# Mutating a nanobody against a thiamine-binding protein domain

The target is a bacterial thiamine-binding protein domain-containing protein.

Target sequence: MKATAELQVIPIGNGVSVREEVTRVVGLLKAHDFLVETHASGTNIEGEMNAILAAVGQVHEVLHREGSVRLVSYLKLETRTDKEPTLAGKALRNDG

Starting nanobody, numbered sequentially along the chain: EVQLVESGGGLVQPGGSLRLSCAASGFTIGYYVMSWVRQAPGKGLEWIGRIGLAGSTKYNPSLQSLVTISRDNSKNTLYLQMNSLRAEDTATYYCARGGPGDPEILEYWGQGTTVTVSS

Modelled complex:
């Protein structure tokens, strides 16, 4: 079923740069067939629900293998049956 | 050190099939978008397709019926299956790794393997 989500991944106790981990999260999400929109508080995702859930797990696995010690994630997941959930319908567009 | 080594090229007759391999070292292939690109003699680069982390593939629409991209994560190896080959498929074939922050940027390339389609 189609879903939208907002994902925030918080590296805990990492040494050098939190921005590198955040950039990697966005790249990993973009490596799936999702619509991905990054904003100040996290990353918005539109795609198949089970694929989104699997991608969150893959993000944690990849970041740990690349040196992250501890990760905390917040996932806000939206599904509905009365119409198709889209990021465009949330009016969260950034044209420039 | 990141390295990509293509193999499996050679001479093939029109209508034939060929499977190319790309052995990766210095990184885990399943954690990156991997792409195949080719360059015919005297021509520019032509994108063939890519495989994502979940194994989904996207192809150049003009090639999609002729090619299949797969990978074997246990062997750290990417594959390109090509079928119904024609003279215009003569090219050097490269595998490339997408960037960690933007998979559309191809950061590391192999040396290429040459496919010649001729009778």
């Amino acid at each position: 079923m189609k879903a939208t989500a907002e994902l925030q991944v918080i590296p805990i106790g990492n040494g050098v740069s939190v921005r590198e981990e955040v950039t990697r999260v966005v790249g990993l999400l973009k490596a799936h067939d999702f619509l991905v929109e990054t904003h100040a508080s996290g990353t918005n995702i539109e795609g198949e629900m089970n694929a989104i859930l699997a991608a969150v797990g893959q993000v944690h696995e990849v970041l740990h293998r690349e040196g992250s010690v501890r990760l905390v994630s917040y996932l806000k997941l939206e599904t509905r049956t009365d119409k198709e959930p889209t990021l465009a319908g949330k009016a969260l567009r950034n044209d420039g | 050190e990141v390295q990509l080594v293509e193999s499996g090229g050679g001479l093939v007759q029109p209508g034939g099939s060929l499977r190319l391999s790309c052995a990766a070292s210095g990184f885990t292939i399943g954690y990156y978008v991997m792409s195949w690109v080719r360059q015919a003699p005297g021509k520019g680069l032509e994108w063939i397709g890519r495989i994502g982390l979940a194994g989904s593939t996207k192809y150049n629409p003009s090639l999609q019926s002729l090619v299949t991209i797969s990978r074997d994560n246990s062997k750290n190896t990417l594959y390109l299956q090509m079928n119904s080959l024609r003279a215009e498929d003569t090219a050097t074939y490269y595998c490339a790794r997408g960037g960690p922050g933007d998979p559309e940027i191809l950061e590391y390339w192999g040396q290429g393997t040459t496919v010649t389609v001729s009778s």

All the structures and binding outcomes here come from prediction, and none has been measured.

## The loops around target R24

The first mutant, A54Y+P100E, has lower predicted affinity than the starting design. Binder P100, in CDR3, rests against R24 on a target helix and makes a backbone hydrogen bond to it, while A54 in CDR2 only grazes target H32 and Q58. A glutamate near an arginine sounds attractive, but it costs the proline ring, which may hold the loop in shape. The mutant has no reliable pose to check this against, and either mutation could be responsible.

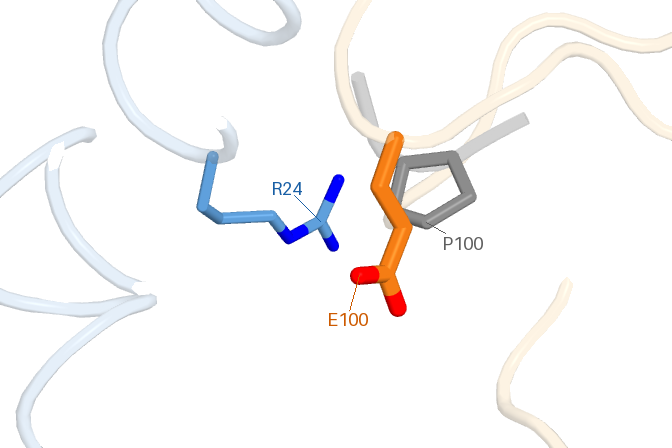
P100E beside target R24, with the old side chain in gray, the new one in orange and the target residue in blue. In every panel, a dashed line is a polar contact in that particular model; some don't hold up in repeat predictions, and the text doesn't count them.

Y31K+P100E, also made from the starting design, is predicted to be deleterious. Binder Y31, in CDR1, lies against target V62 and R65 and makes a backbone hydrogen bond to R24. Lysine would replace that ring with a positive charge near two arginines, which is plausibly unfavorable. P100E is common to both mutants so far, but neither isolates its effect.

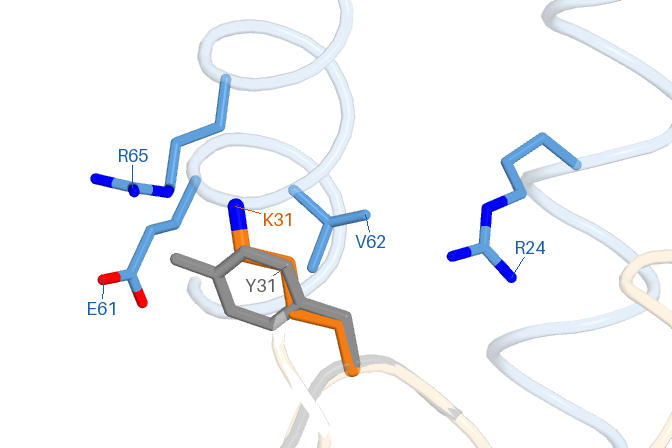
Y31K laid onto the earlier design's pose, with target R24, E61, V62 and R65.

Y32R on its own lowers predicted affinity. The CDR1 tyrosine packs against target R24, and aromatic rings are good partners for the flat, charged end of an arginine. No convincing complex is predicted for the mutant, perhaps because that pairing gives way to two neighboring positive charges.

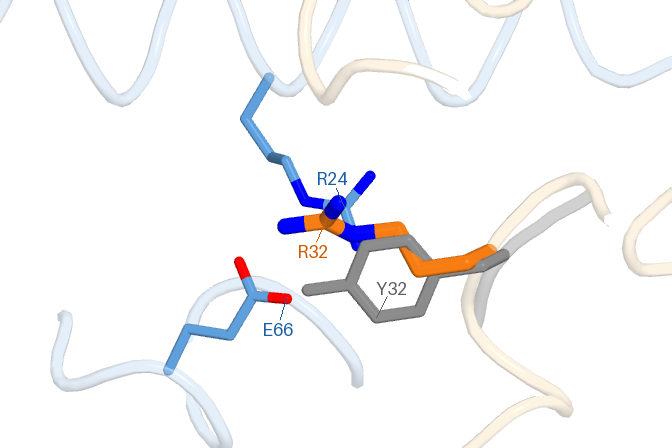
Y32R with target R24 and E66.

## CDR2 and the target loop at H32 and D33

With G52N+K58S, predicted affinity is higher, and this becomes the best design so far. Binder G52 made only glancing contact with target A31, whereas N52 sits against target D33 and hydrogen-bonds to it. Binder K58 gives up its salt bridge to the same aspartate, and S58 finds no lasting contact. Elsewhere, binder L53 gains packing against target H32, and binder P103 against target A31.

The asparagine amide is a good hydrogen-bond donor for a carboxylate, and its short reach may favor a closer fit. The two mutations arrive together, so they share the credit, and both are carried forward.

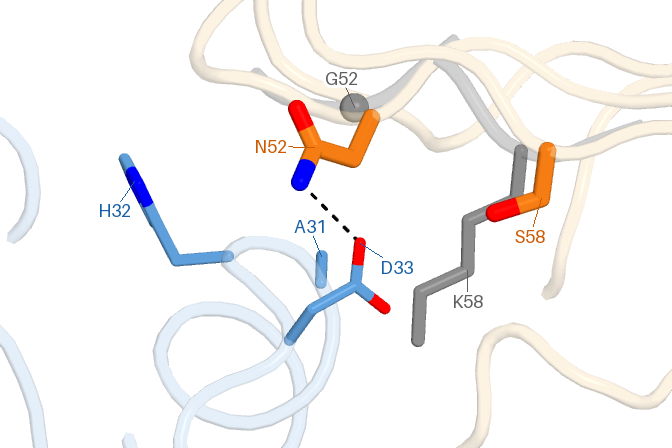
G52N+K58S with target A31, H32 and D33.

On that new background, N52P is predicted to be deleterious. Proline cannot donate the hydrogen bond that N52 gives to target D33, and it also restricts the CDR2 backbone. The mutant's placement is uncertain, so the cause could be the missing bond, an altered loop or both.

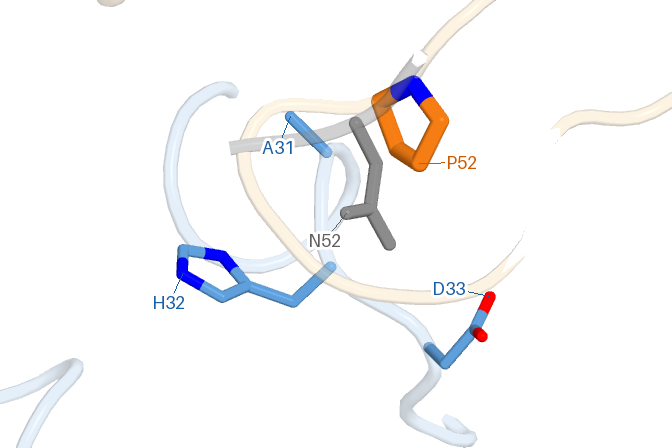
N52P beside target A31, H32 and D33.

At the next position, L53W gives much lower predicted affinity. Binder L53 fits among target A31, H32 and Q58, and its main chain hydrogen-bonds to the main chain of A31. A bond between backbones leaves little freedom in how the two chains meet. Tryptophan is probably too bulky for that arrangement, although there is no trustworthy mutant pose to show a clash.

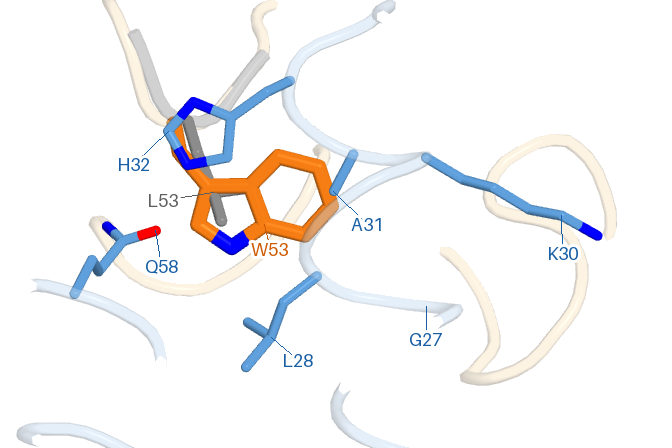
L53W superimposed on the earlier design's pose, with target residues including L28, A31, H32 and Q58.

L53D is predicted to be strongly deleterious as well. Excess bulk cannot explain this one. Aspartate would lose much of leucine's nonpolar contact with target A31, H32 and Q58, and would put a charge where water may have limited access. Together, the two mutants suggest a site suited to a medium-sized hydrophobic side chain.

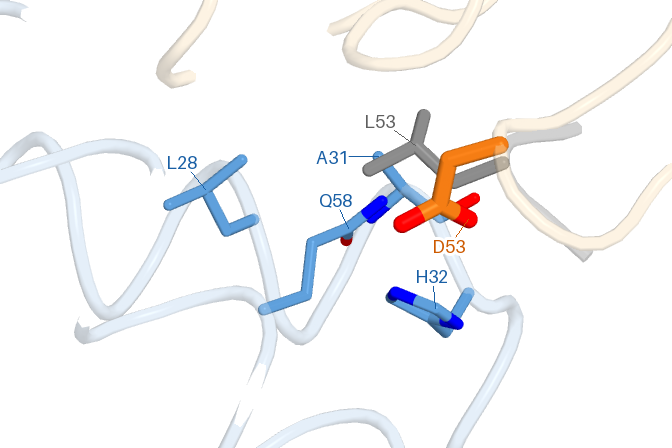
L53D laid onto the earlier design's pose, among target L28, A31, H32 and Q58.

## CDR1 against the target helices

Y32L lowers predicted affinity. In the best design so far, binder Y32 both packs against target R24 and hydrogen-bonds to it. Leucine keeps a hydrophobic surface but has neither a flat ring nor a hydroxyl, so hydrophobicity alone seems insufficient here.

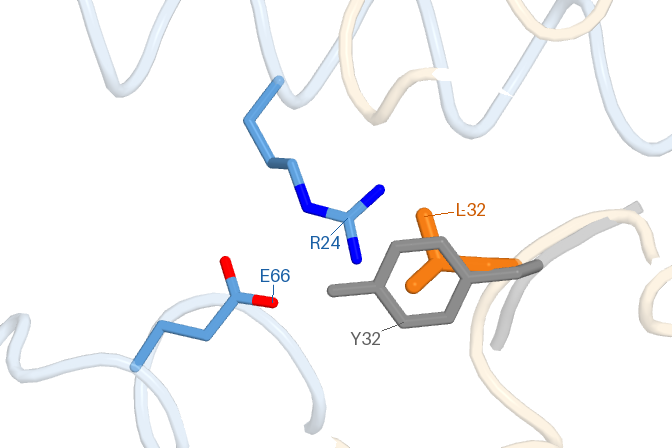
Y32L near target R24 and E66.

For Y32T, the predicted drop in affinity is large. Threonine does have a hydroxyl, but carries it close to the backbone on a short, branched side chain. It probably cannot reach target R24 as tyrosine does, and it offers much less surface to pack against.

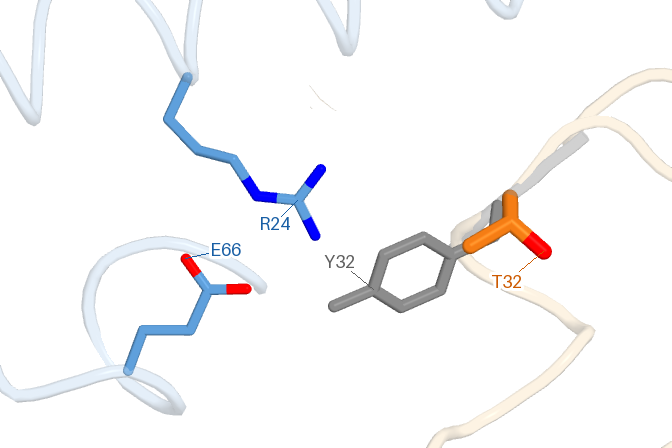
Y32T with target R24 and E66.

The double mutant Y31W+P103V is predicted to be strongly deleterious. It alters two separate patches: binder Y31 against target V62 and R65, and binder P103, in CDR3, against target K30 and A31. The larger ring may fit poorly, or valine may fail to hold the turn that proline sets. With no dependable model of the complex and no single mutants, these explanations cannot be separated.

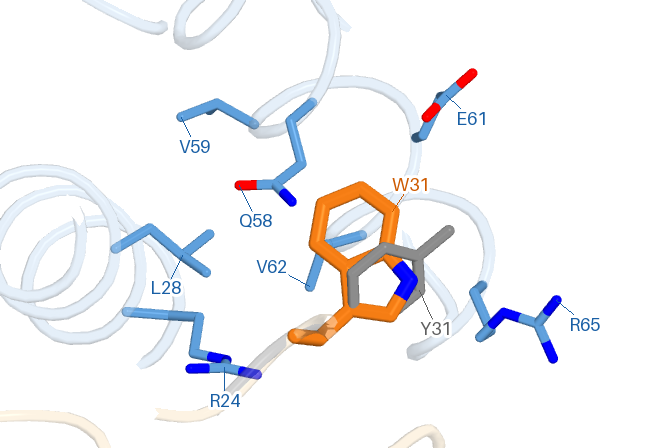
Y31W placed on the earlier design's pose, with target residues including R24, Q58, V62 and R65.

Predicted affinity is also much lower for Y32T+V33G. Along with the tyrosine's contacts to target R24, this removes the binder valine side chain that touches target A31. Y32T alone already causes a large predicted loss, so the result says little about V33G except that it does not compensate.

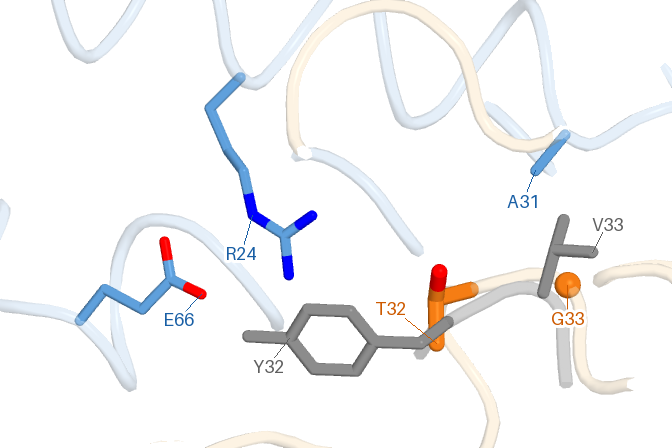
Y32T+V33G with target R24, A31 and E66.

Y32H is predicted to be deleterious. Histidine is aromatic and can form hydrogen bonds, but it is shorter than tyrosine and may not reproduce its contacts with target R24. On this background, histidine and leucine both cost less than threonine, which would fit a need for reach and packing surface. The best design so far still carries only G52N+K58S.

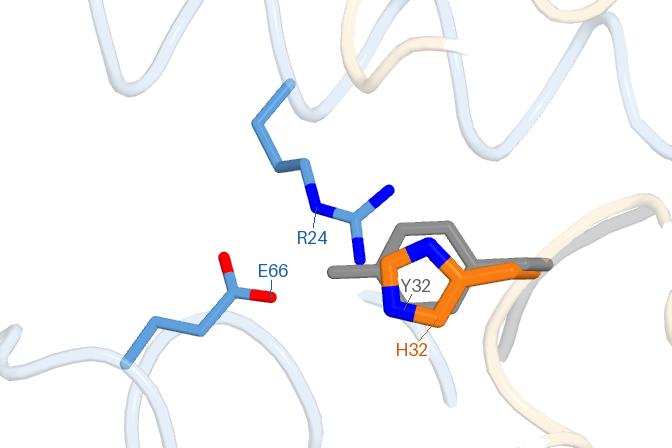
Binder mutation Y32H beside target R24 and E66.

## The patch at target A31 and D33

G30H+V33L+R50L is predicted to be beneficial, and all three mutations pass into the best design so far. Binder H30 only brushes target Q58, as the glycine did, and binder L33 packs against target A31, as the valine did. Binder R50 had a salt bridge with target D33, while L50 has no persistent contact with the target.

The new contacts appear at unchanged positions. Binder N52 now packs against target A31 and H32, and binder S56 recovers the hydrogen bond to D33 that it made in the starting design. CDR2 may be settling more closely onto the target, though no single mutation can be credited. As with G52N+K58S, a salt bridge to D33 disappears while a neutral side chain gains a hydrogen bond to it.

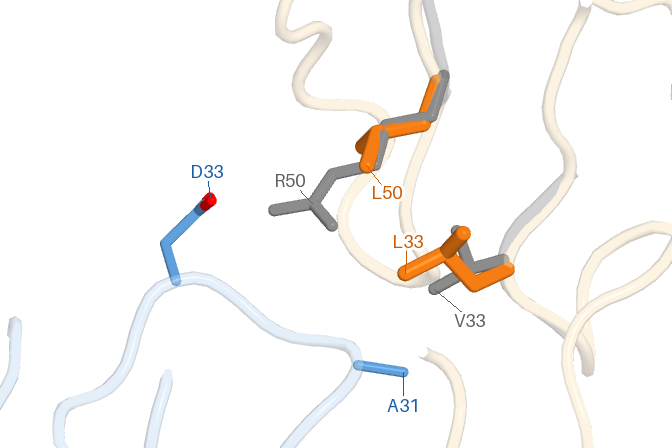
V33L and R50L with target A31 and D33.

## CDR1 and the charges at target R24, R65 and E66

Y31D gives much higher predicted affinity and is carried forward. Just before this mutation, binder Y31 packs against target V62 and R65. D31 keeps the V62 contact, forms a salt bridge with R65 and restores the backbone hydrogen bond to R24 seen in earlier designs. Its neighbor, binder Y32, also gains a hydrogen bond to target E66.

Because this is a single mutation, the gain belongs to it. A likely reason is that a short acidic side chain complements the nearby arginines and lets CDR1 sit more snugly. D31 also lies close to the negative charge of target E66, but any repulsion appears to be outweighed.

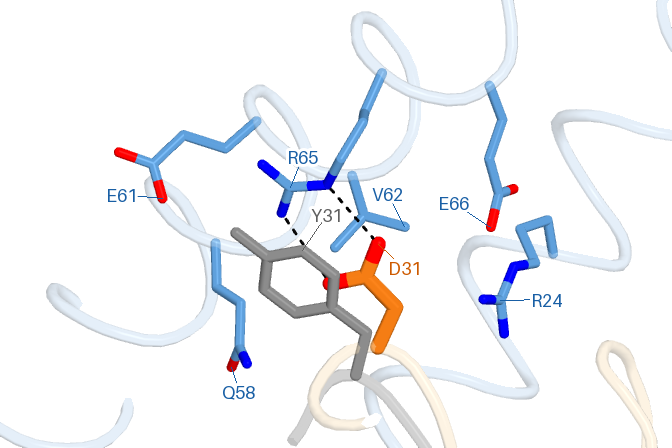
Y31D among target R24, Q58, E61, V62, R65 and E66.

Against this new best design, T28Q+D31R+N52M is predicted to be strongly deleterious. Binder T28 packs against target R65, D31 pairs with that arginine's charge, and N52 touches target A31 while hydrogen-bonding to D33. Arginine at binder position 31 would turn an attraction into a repulsion, and methionine cannot replace the asparagine's hydrogen bond. Both are plausible causes, but the mutant cannot be placed with confidence, and T28Q may contribute too.

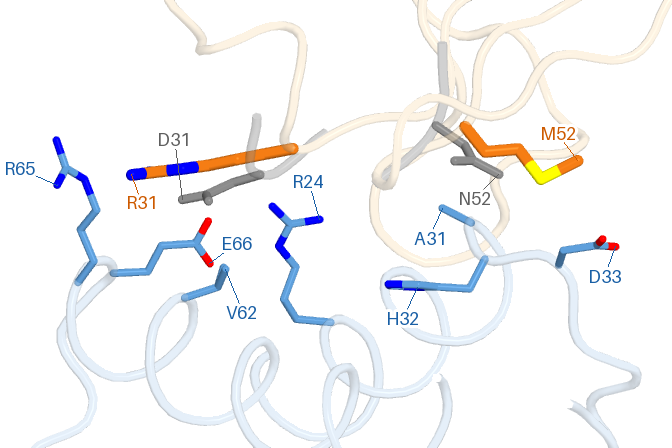
D31R and N52M with target residues including R24, A31, D33 and R65.

Y32Q sharply lowers predicted affinity. Binder Y32 now spans two target helices, packing against R24 on one and hydrogen-bonding to E66 on the other. Glutamine can donate a hydrogen bond, but it is flexible and has no ring, so it probably cannot do both jobs.

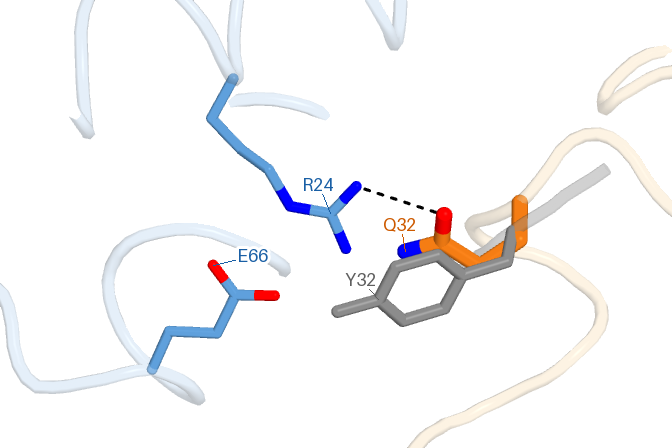
Y32Q with target R24 and E66.

## CDR3 at target K30 and A31, with the neighboring loops

With T28S+N52D+P103N, predicted affinity falls steeply. Serine removes a methyl group from the binder residue that touches target R65. N52D replaces a donor to target D33 with a like charge, and P103N puts a flexible polar residue where a rigid ring lay against target K30 and A31. Repulsion between the two aspartates is a natural suspect, but this mutant does not isolate it.

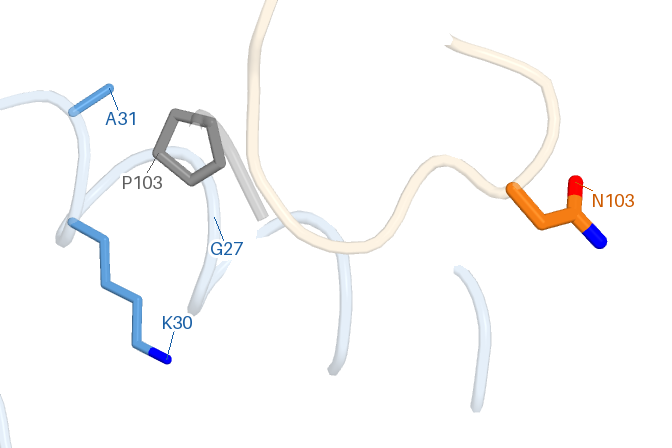
P103N overlaid on the earlier design's pose, with target G27, K30 and A31.

Y32A+S56P+P103T is predicted to be highly deleterious. Alanine lacks the ring and hydroxyl that meet target R24 and E66, proline lacks the serine hydroxyl available to target D33, and threonine changes the surface facing target K30 and A31. Given the other results at binder position 32, Y32A might be enough to explain the loss, but all three CDRs are disturbed at once.

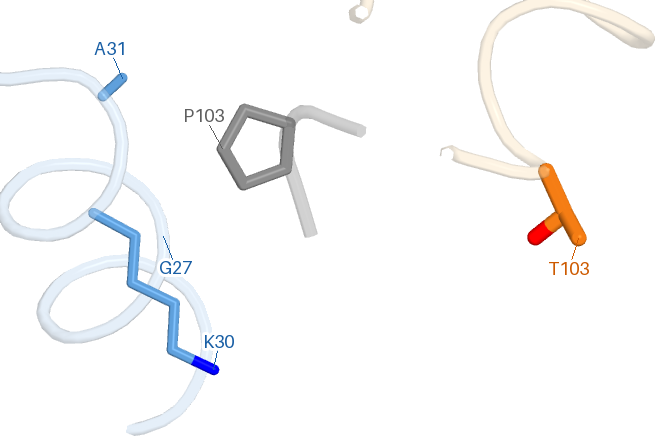
P103T laid onto the earlier design's pose, beside target G27, K30 and A31.

G99D+P103I has much lower predicted affinity than the best design so far. Binder G99 makes no stable contact with the target, so its contacts offer no explanation, although glycine may permit a CDR3 shape that aspartate does not. Isoleucine could in principle pack against target K30 and A31, but it lacks proline's constraint on the backbone. The mutant yields no reliable pose, and the cause remains open.

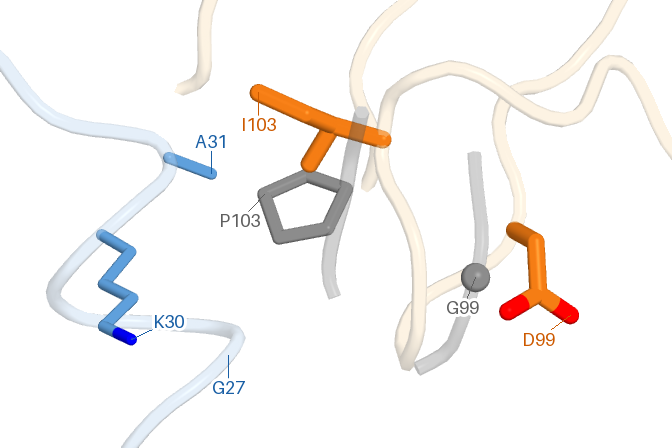
G99D+P103I with target G27, K30 and A31.

## The interface as a whole

The best design overall carries G30H+Y31D+V33L+R50L+G52N+K58S. Its predicted affinity is much higher than that of the starting design, and its interface is modelled with moderate confidence.

Final sequence: EVQLVESGGGLVQPGGSLRLSCAASGFTIHDYLMSWVRQAPGKGLEWIGLINLAGSTSYNPSLQSLVTISRDNSKNTLYLQMNSLRAEDTATYYCARGGPGDPEILEYWGQGTTVTVSS

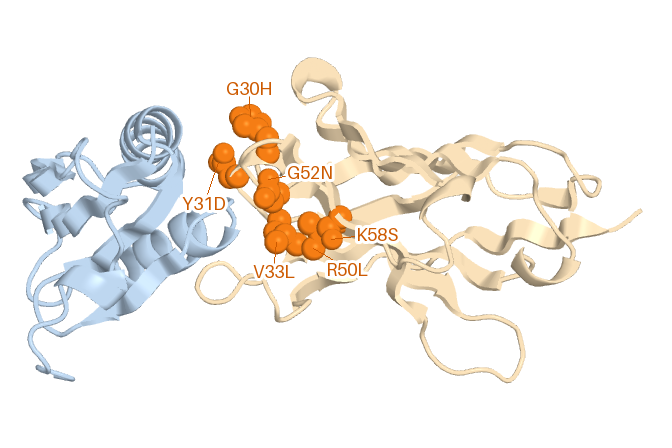
The final complex, with the target in pale blue, the binder in pale orange and the side chains that differ from the start as orange spheres.

In CDR1, the predictions favor a short acidic residue followed by a tyrosine. Binder D31 pairs with target R65, touches V62 and makes a backbone hydrogen bond to R24, while binder Y32 links target R24 and E66. Every replacement tried for that tyrosine lowers predicted affinity. Binder T28 and L33 add packing against target R65 and A31 respectively, though neither position is varied alone.

In CDR2, they favor a medium-sized hydrophobic residue with small, neutral hydrogen-bond donors nearby. Binder L53 fits among target L28, A31, H32 and Q58 and bonds backbone to backbone with A31, while binder N52 and S56 hydrogen-bond to target D33. Salt bridges to that aspartate from binder positions 50 and 58 appear dispensable in the combinations tried.

In CDR3, they favor keeping binder P100 against target R24 and binder P103 against target K30 and A31. This evidence is less direct, since both prolines are only ever changed alongside other residues.

The clearest things to avoid in the binder, according to the predictions, are losing Y32, putting a very bulky or acidic side chain at position 53, and placing proline at position 52. More tentatively, they also argue against a positive charge at position 31, and against a side chain at position 52 that cannot donate a hydrogen bond to target D33.